# Fitting a nanobody to a PD(D/E)XK endonuclease domain

How do you grip a surface where acidic side chains lie next to prolines, isoleucines and tyrosines? A binder has to cover the nonpolar groups while leaving the charged ones either water or a partner. That was the problem posed by our target, a PD(D/E)XK endonuclease domain-containing protein from a Flammeovirgaceae bacterium. All the structures and binding effects here came from computer prediction, and none was measured at the bench.

The target sequence was: MTTIRKGRIGELEVTQDLLKKGWNVYSPVVDDHGIDLVAEKGNITHHIQVKTKRPSKGKTSIEVVIRIPSKADYLAVPLAMHKCVCYIPVDVSVESFKNKKSIALAFKKSKNGQVVDRNWYEDYLELPE

The starting nanobody was: QVQLVESGGGLVQAGGSLKVSCAASGRTFKTATYAWFRQAPGKEREFVSGIAPFGSTDYADSVKGRFTISRDNTKNTVSLQMDSLKPEDTAVYYCAATRRGSSSWENEDAMQYWGQGTQVTVSS

This is the structural model for those sequences.
Amino acid sequence: MTTIRKGRIGELEVTQDLLKKGWNVYSPVVDDHGIDLVAEKGNITHHIQVKTKRPSKGKTSIEVVIRIPSKADYLAVPLAMHKCVCYIPVDVSVESFKNKKSIALAFKKSKNGQVVDRNWYEDYLELPE
Amino acid sequence: QVQLVESGGGLVQAGGSLKVSCAASGRTFKTATYAWFRQAPGKEREFVSGIAPFGSTDYADSVKGRFTISRDNTKNTVSLQMDSLKPEDTAVYYCAATRRGSSSWENEDAMQYWGQGTQVTVSS
């Protein structure tokens, strides 16, 4: 499967998730590098870049890279193995770094009921209304 | 819907320290940018400090090195530790939040939600 087709499939997965959640979804007429979709609900508009990840079996987290500057408000990360899409805010406090910021999305919580302050994927399943 | 409630204001002597806190409610606490603004009597409200969802911070020049912003995602709180306080720091301190990723946090017009404010008074 080509890189172009993989990218389009990711956009369709995000579009499906957003439509199920009641968002209007729009695509750019011109390839504007950095914005793949626009989501709209009421007076709220979010510019979205889709990041397709395919983690290896057994991994407990994935790395998500936020490039700065970015035109996007959110990165949408489809996670096929969890049948969901994560919506990661683009960090707007960019003035200290002009390159990128890396975060880890974690898949597994502690079995002992410990609360650990990690970026749990379950905390990013909603695009803010 | 985000609701913001400040606490921890009070009277303190110059050179002292005070911590103000902002309790945030709502489903999207982790994804919001938070900022503190302040307004002294007869002056316009001004930016003090901001904190982004993944921990990046910024400060007004007048408070750098003296104030520290932090967030606790477990407790849904944002705090501002204010050290080496001066009479010029006397103001009502407001907690504000936005979920708009492309907005400058120094611009109060970008903030979607505001708290009621808490008074900080620094005596000579």

Numbering ran sequentially along each chain, without an antibody scheme. At the start, Arg27 and Lys30 in the nanobody's first binding loop, CDR1, formed salt bridges with target Glu126 and Asp123, respectively. In CDR2, binder Phe54 lay among target Ile66, Ile88, Pro89, Ile103 and Tyr124. Each variant was made from the running best and compared with it.

## 1. Arg99 to Tyr

Binder Arg99, in CDR3, rested against target Pro128. With the mutation Arg99 to Tyr, predicted binding went up, and this variant became the running best.

The tyrosine kept that contact and made a backbone hydrogen bond to target Tyr74, although binder Arg27 lost its salt bridge. A flat aromatic ring probably suited the proline better than a flexible, charged chain did.

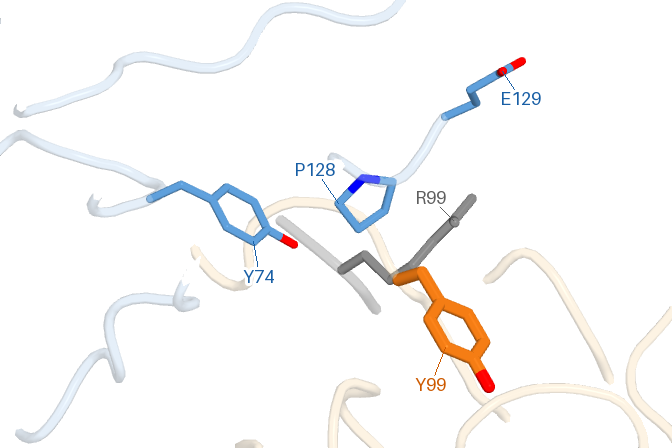
Arg99 to Tyr, with the old side chain in gray, the new one in orange, and target Tyr74, Pro128 and Glu129 in blue. These views use one predicted model apiece and draw its polar contacts as dashes; the text follows the consensus of the predictions, so the two can differ.

## 2. Arg100 to Tyr

Next door, binder Arg100 only grazed Ile44 and His46 on a target strand. Mutated from Arg100 to Tyr, the nanobody was predicted to bind more strongly, and the change was kept.

The ring now settled against both residues, plausibly offering them a broader nonpolar face. Elsewhere, binder Ser56 gained a hydrogen bond to target Arg67, and binder Ala52 eased away from target Asp91.

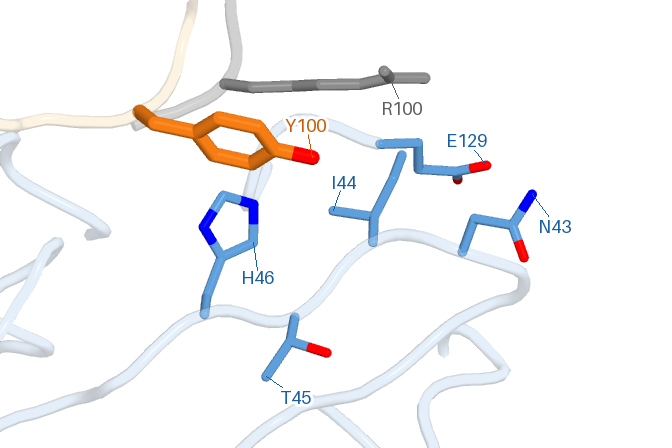
Arg100 to Tyr, beside target Ile44, Thr45 and His46.

## 3. Arg27 to Ala and Ser102 to Arg

Binder Arg27 was by now hydrogen-bonded to the backbone of target Glu129, while Ser102, in CDR3, brushed target Val92. Under Arg27 to Ala with Ser102 to Arg, the modelled interaction was disfavoured, so the running best stood.

The alanine had no lasting partner. The new arginine lay along target Lys71, Ala72 and Asp73, forming a salt bridge with the aspartate. That bridge was not enough to carry the pair, and either mutation could have caused the loss.

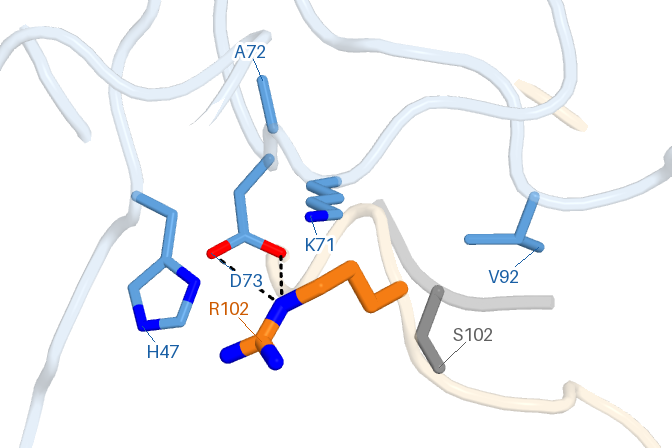
Ser102 to Arg, with target Lys71, Ala72, Asp73 and Val92.

## 4. Thr33 to Leu, Phe54 to Ile and Trp105 to Ile

This variant changed every loop: Thr33 to Leu, Phe54 to Ile and Trp105 to Ile. Only the phenylalanine had been in steady contact, in the target's nonpolar pocket around Ile88. Predicted binding went down sharply, and the variant was dropped.

No reliable binding arrangement emerged. A shorter, branched isoleucine may have filled the pocket poorly, but the other mutations could also have disturbed the loops.

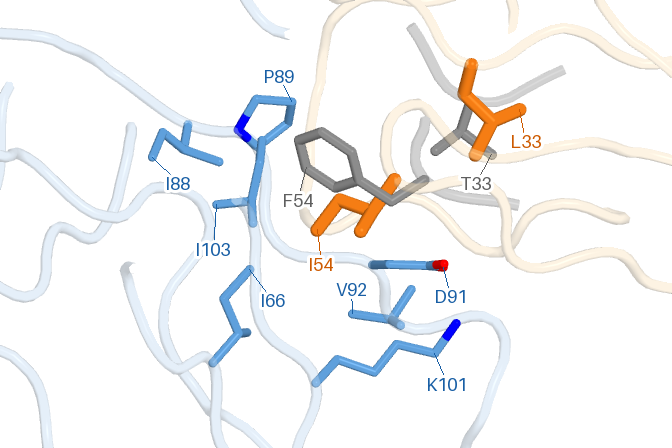
Phe54 to Ile and Thr33 to Leu, with target Ile66, Ile88, Pro89 and Ile103.

## 5. Ala32 to Leu, Thr98 to Arg and Ser102 to Arg

Ala32 to Leu in CDR1 and Thr98 to Arg in CDR3 replaced residues with no stable target contact, and came with Ser102 to Arg near target Val92. This nanobody was expected to bind much less strongly and was set aside.

Binder Leu32 and Arg98 found no steady partners, while Arg102 reached target His47 and Asp73. The whole binder shifted, and its Tyr100 came off target Ile44. Perhaps the added bulk reshaped the loops, though no single mutation could be blamed.

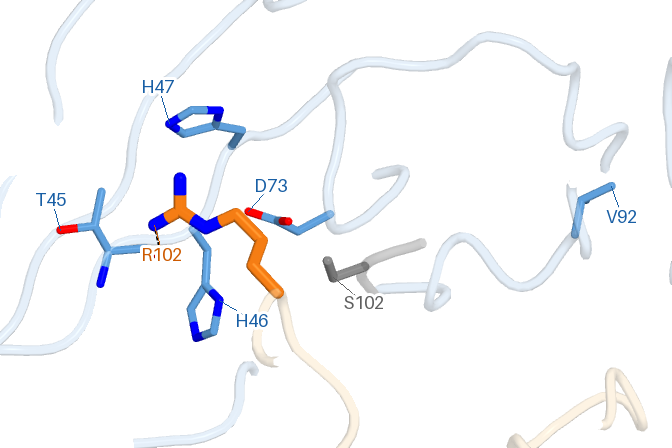
Ser102 to Arg, with target His47, Asp73 and Val92.

## 6. Phe54 to Tyr and Ser102 to Arg

Phe54 to Tyr added a hydroxyl to the ring in the target's pocket, and Ser102 to Arg again replaced the serine skimming target Val92. The computed interaction was heavily disfavoured, and neither mutation was kept.

The binder could not be placed with confidence. Burying a hydroxyl among isoleucines could be costly, but the arginine had appeared in other weaker variants too, so the cause remained open.

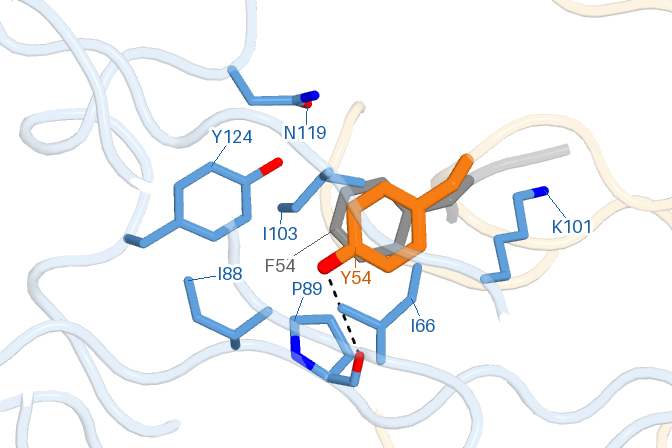
Phe54 to Tyr, among target Ile66, Ile88, Pro89, Ile103 and Tyr124.

## 7. Thr31 to Gln and Gly101 to Thr

In CDR1, Thr31 leaned on target Tyr124; in CDR3, Gly101 had no regular partner. With Thr31 to Gln and Gly101 to Thr, predicted binding went up, giving a new running best.

The glutamine fitted among target Tyr74, Pro89, Tyr124 and Pro128. Its side chain hydrogen-bonded to the backbones of target Tyr87 and Glu126, and its own backbone to Tyr74. The new threonine bonded to the backbone of target Val90. CDR2 adjusted too, with Phe54 moving its backbone hydrogen bond from target Lys101 to Asp91, and binder Ser56 losing hydrogen bonds. Pairing with the target's backbone probably helped, although the two contributions could not be separated.

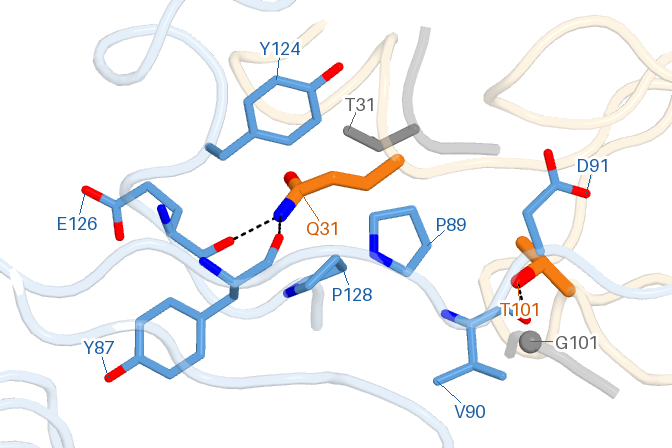
Thr31 to Gln and Gly101 to Thr, with target Tyr87, Val90, Tyr124 and Glu126.

## 8. Gln31 to Pro

Gln31 to Pro replaced that same glutamine, lodged among the target's tyrosines and prolines. The nanobody was predicted to bind far less strongly, so glutamine stayed.

Proline still touched target Pro89 and Tyr124, but the position's hydrogen bonds vanished, and binder Tyr100 lost its bond to target Thr45. Proline has neither a side-chain amide nor a backbone NH, and it constrains the loop, which likely explained the cost.

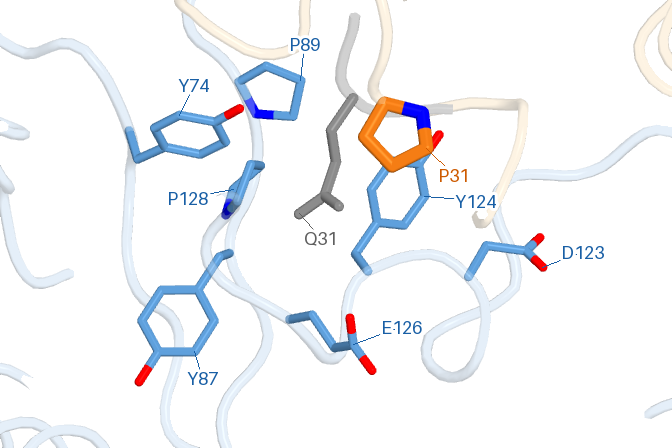
Gln31 to Pro, with target Tyr74, Tyr87, Pro89, Tyr124 and Glu126.

## 9. Ala52 to Tyr, Ser56 to Gly and Glu108 to Pro

In CDR2, Ala52 just reached target Asp91, and Ser56 just reached target Lys101. Glu108, in CDR3, had no persistent contact. Under Ala52 to Tyr, Ser56 to Gly and Glu108 to Pro, the modelled interaction was favoured, and all three entered the running best.

The tyrosine spread across target Asp91, Val92 and Ser93, the glycine lay lightly by target Ser93 and Phe97, and the proline remained unengaged. Binder Phe54 also gained target Val94. A larger residue at one point and a smaller one nearby may have seated CDR2 better against the target's helix.

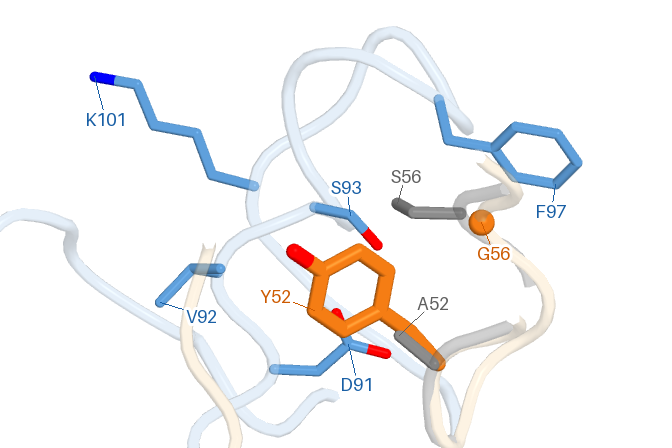
Ala52 to Tyr and Ser56 to Gly, with target Asp91, Val92, Ser93 and Phe97.

## 10. Gly55 to Leu

Gly55, also in CDR2, made glancing contact with target Asp91 and Phe97. With Gly55 to Leu, predicted binding went down steeply, and glycine was retained.

The leucine pressed against target Asp91, Phe97 and Lys101. Its neighbour Phe54 regained a backbone bond to target Lys101 but lost packing against Val94 and Asn119. The loop may have needed glycine's small size or backbone freedom to position that ring.

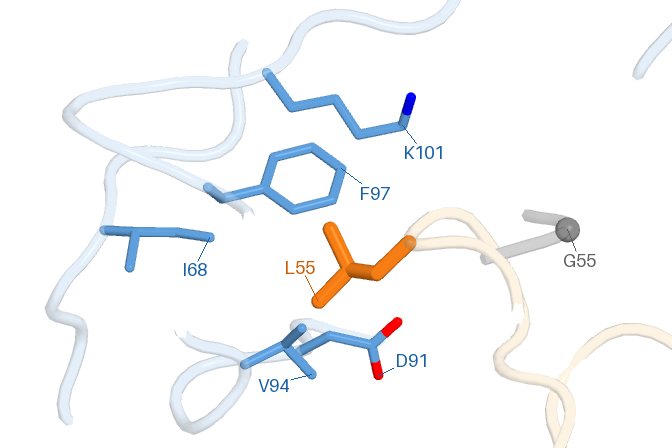
Gly55 to Leu, with the old binder laid onto the new pose beside target Asp91, Val94, Phe97 and Lys101.

## 11. Phe54 to Glu and Gly56 to Lys

Binder Phe54 now filled its pocket while its backbone bonded to target Asp91 and Lys98, and binder Gly56 skirted target Ser93 and Phe97. Carrying Phe54 to Glu and Gly56 to Lys, the nanobody was expected to bind much less strongly, and the running best stood.

There was no trustworthy complex to inspect. A carboxylate in a nonpolar pocket was the likeliest trouble, though the lysine may have added crowding.

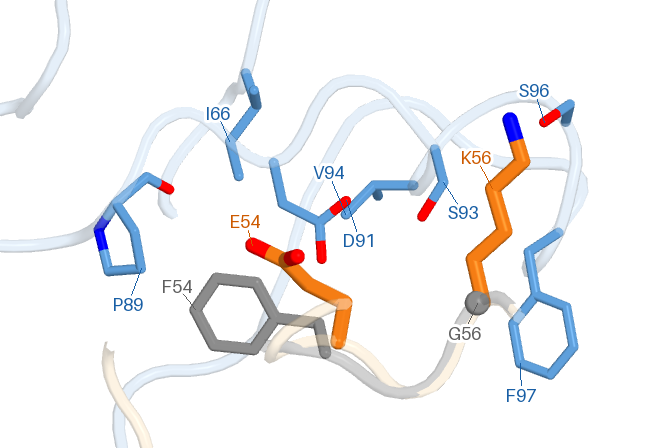
Phe54 to Glu and Gly56 to Lys, laid onto the earlier design's pose beside target Ile66, Pro89, Ser93 and Phe97.

## 12. Arg27 to Lys

Binder Arg27 once more lay against target Glu126 in a salt bridge. Under Arg27 to Lys, the computed interaction was essentially unaffected, and arginine remained.

Lysine touched the glutamate without forming the bridge, and binder Tyr100 lost its packing against target Thr45. This suggested that the bridge itself added little, at least while a positive charge stayed nearby.

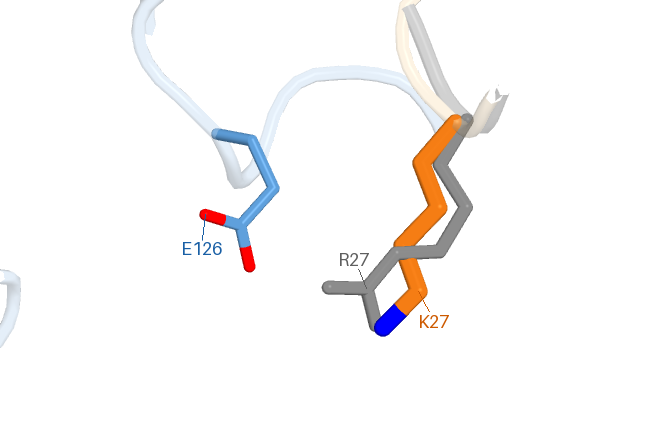
Arg27 to Lys, beside target Glu126.

## 13. Tyr100 to Ile

Binder Tyr100 covered target Thr45, His46 and Asp73, and hydrogen-bonded to the threonine's backbone. With Tyr100 to Ile, predicted binding went down, so tyrosine was kept.

Isoleucine held no steady contact, and binder Gln31 lost its hold on target Tyr74. Since arginine had also done less well here, neither length nor greasiness alone seemed to replace a ring tipped with a hydroxyl.

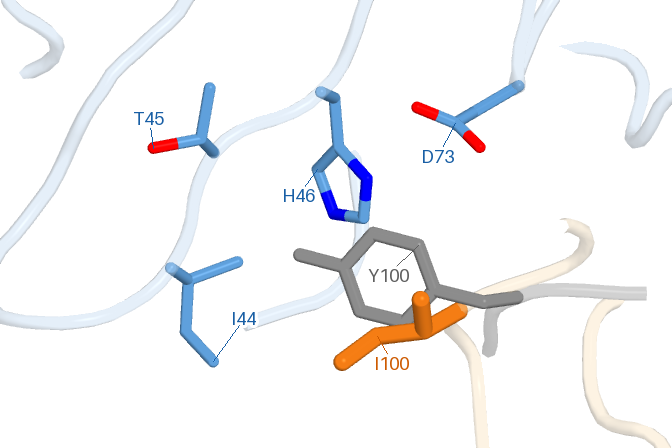
Tyr100 to Ile, with target Ile44, Thr45, His46 and Asp73.

## 14. Gly56 to Ser

Gly56 to Ser restored the binder's original residue where glycine had brushed target Ser93 and Phe97. This nanobody was predicted to bind less strongly, and glycine stayed.

Serine made only faint contact with target Ser93 and Lys101, so the contacts did not explain the loss. The reversal did isolate a predicted benefit from glycine, possibly through the shape of the loop.

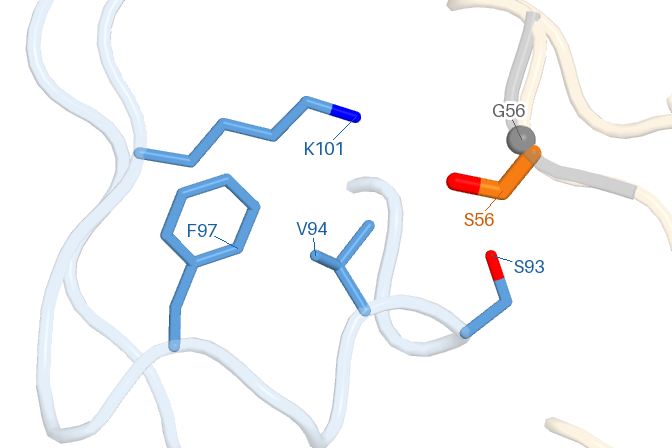
Gly56 to Ser, with target Ser93, Val94, Phe97 and Lys101.

## 15. Gln31 to Arg and Thr57 to Ile

Binder Gln31 held the backbones of target Tyr87 and Glu126, whereas Thr57, in CDR2, scarcely met target Phe97. Under Gln31 to Arg with Thr57 to Ile, the modelled interaction was strongly disfavoured, and both were discarded.

The binder's placement became uncertain. Arginine is longer than glutamine and its side chain cannot accept hydrogen bonds, so it may have been a poor fit, but the isoleucine could not be cleared.

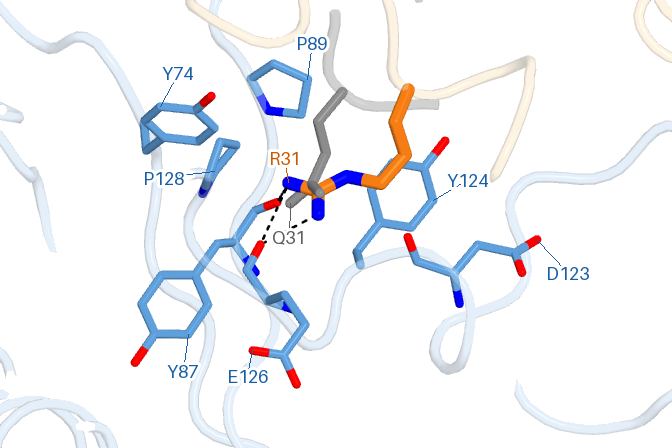
Gln31 to Arg, with target Tyr74, Tyr87, Tyr124 and Glu126.

## 16. Tyr52 to His

Binder Tyr52 lay over target Asp91, Val92 and Ser93. With Tyr52 to His, predicted binding stayed about level, and the running best was unchanged.

Histidine kept target Asp91 and Ser93 while letting go of Val92. A smaller ring apparently covered enough of this stretch.

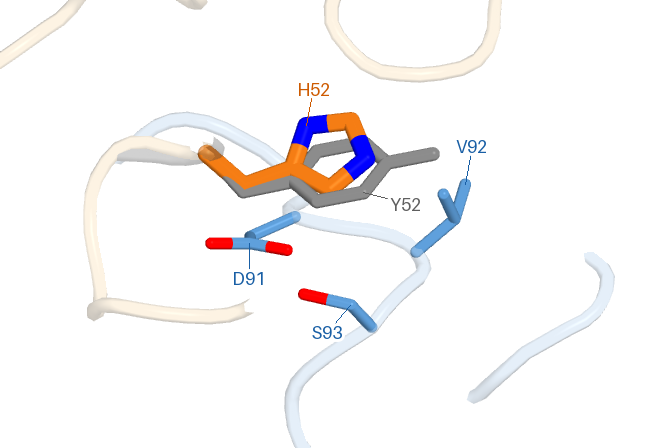
Tyr52 to His, with target Asp91, Val92 and Ser93.

## What the target asked of a binder

The best design overall was variant 9, predicted to bind far better than the start. It carried Thr31 to Gln, Ala52 to Tyr, Ser56 to Gly, Arg99 to Tyr, Arg100 to Tyr, Gly101 to Thr and Glu108 to Pro.

Its sequence was: QVQLVESGGGLVQAGGSLKVSCAASGRTFKQATYAWFRQAPGKEREFVSGIYPFGGTDYADSVKGRFTISRDNTKNTVSLQMDSLKPEDTAVYYCAATYYTSSSWENPDAMQYWGQGTQVTVSS

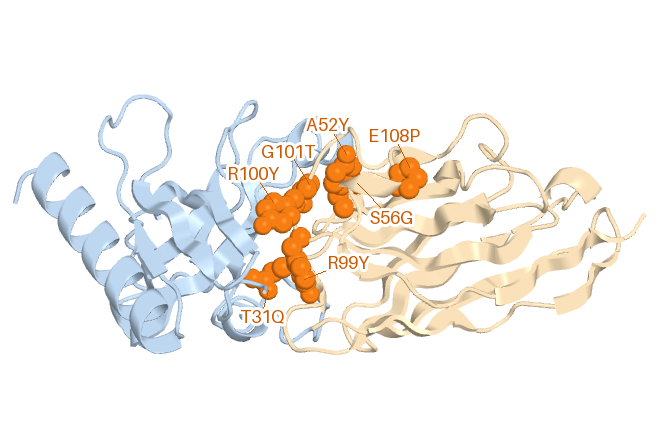
The whole final complex, with the target in pale blue, the binder in pale orange, and side chains that differ from the start as orange spheres.

The predictions favoured an interface built around binder Phe54, in the target's isoleucine-lined pocket, and binder Gln31, whose amide paired with the target's backbone. In CDR3 they preferred tyrosines, at 99 against target Pro128 and at 100 against target Thr45 and His46. In CDR2 they favoured glycine at 55 and 56 and accepted either tyrosine or histidine at 52. Arginine or lysine served at binder position 27, facing target Glu126. Binder Lys30 and Thr101 also made contacts, but their individual worth, like that of Pro108, was untested.

The predictions argued against proline at binder position 31, isoleucine at 100, and side chains in place of those CDR2 glycines. Every replacement of Phe54 and every arginine at 102 also fared poorly, though always in company with other mutations. Above all, they favoured new contacts that left the binder's Phe54, Gln31 and Tyr100 well seated.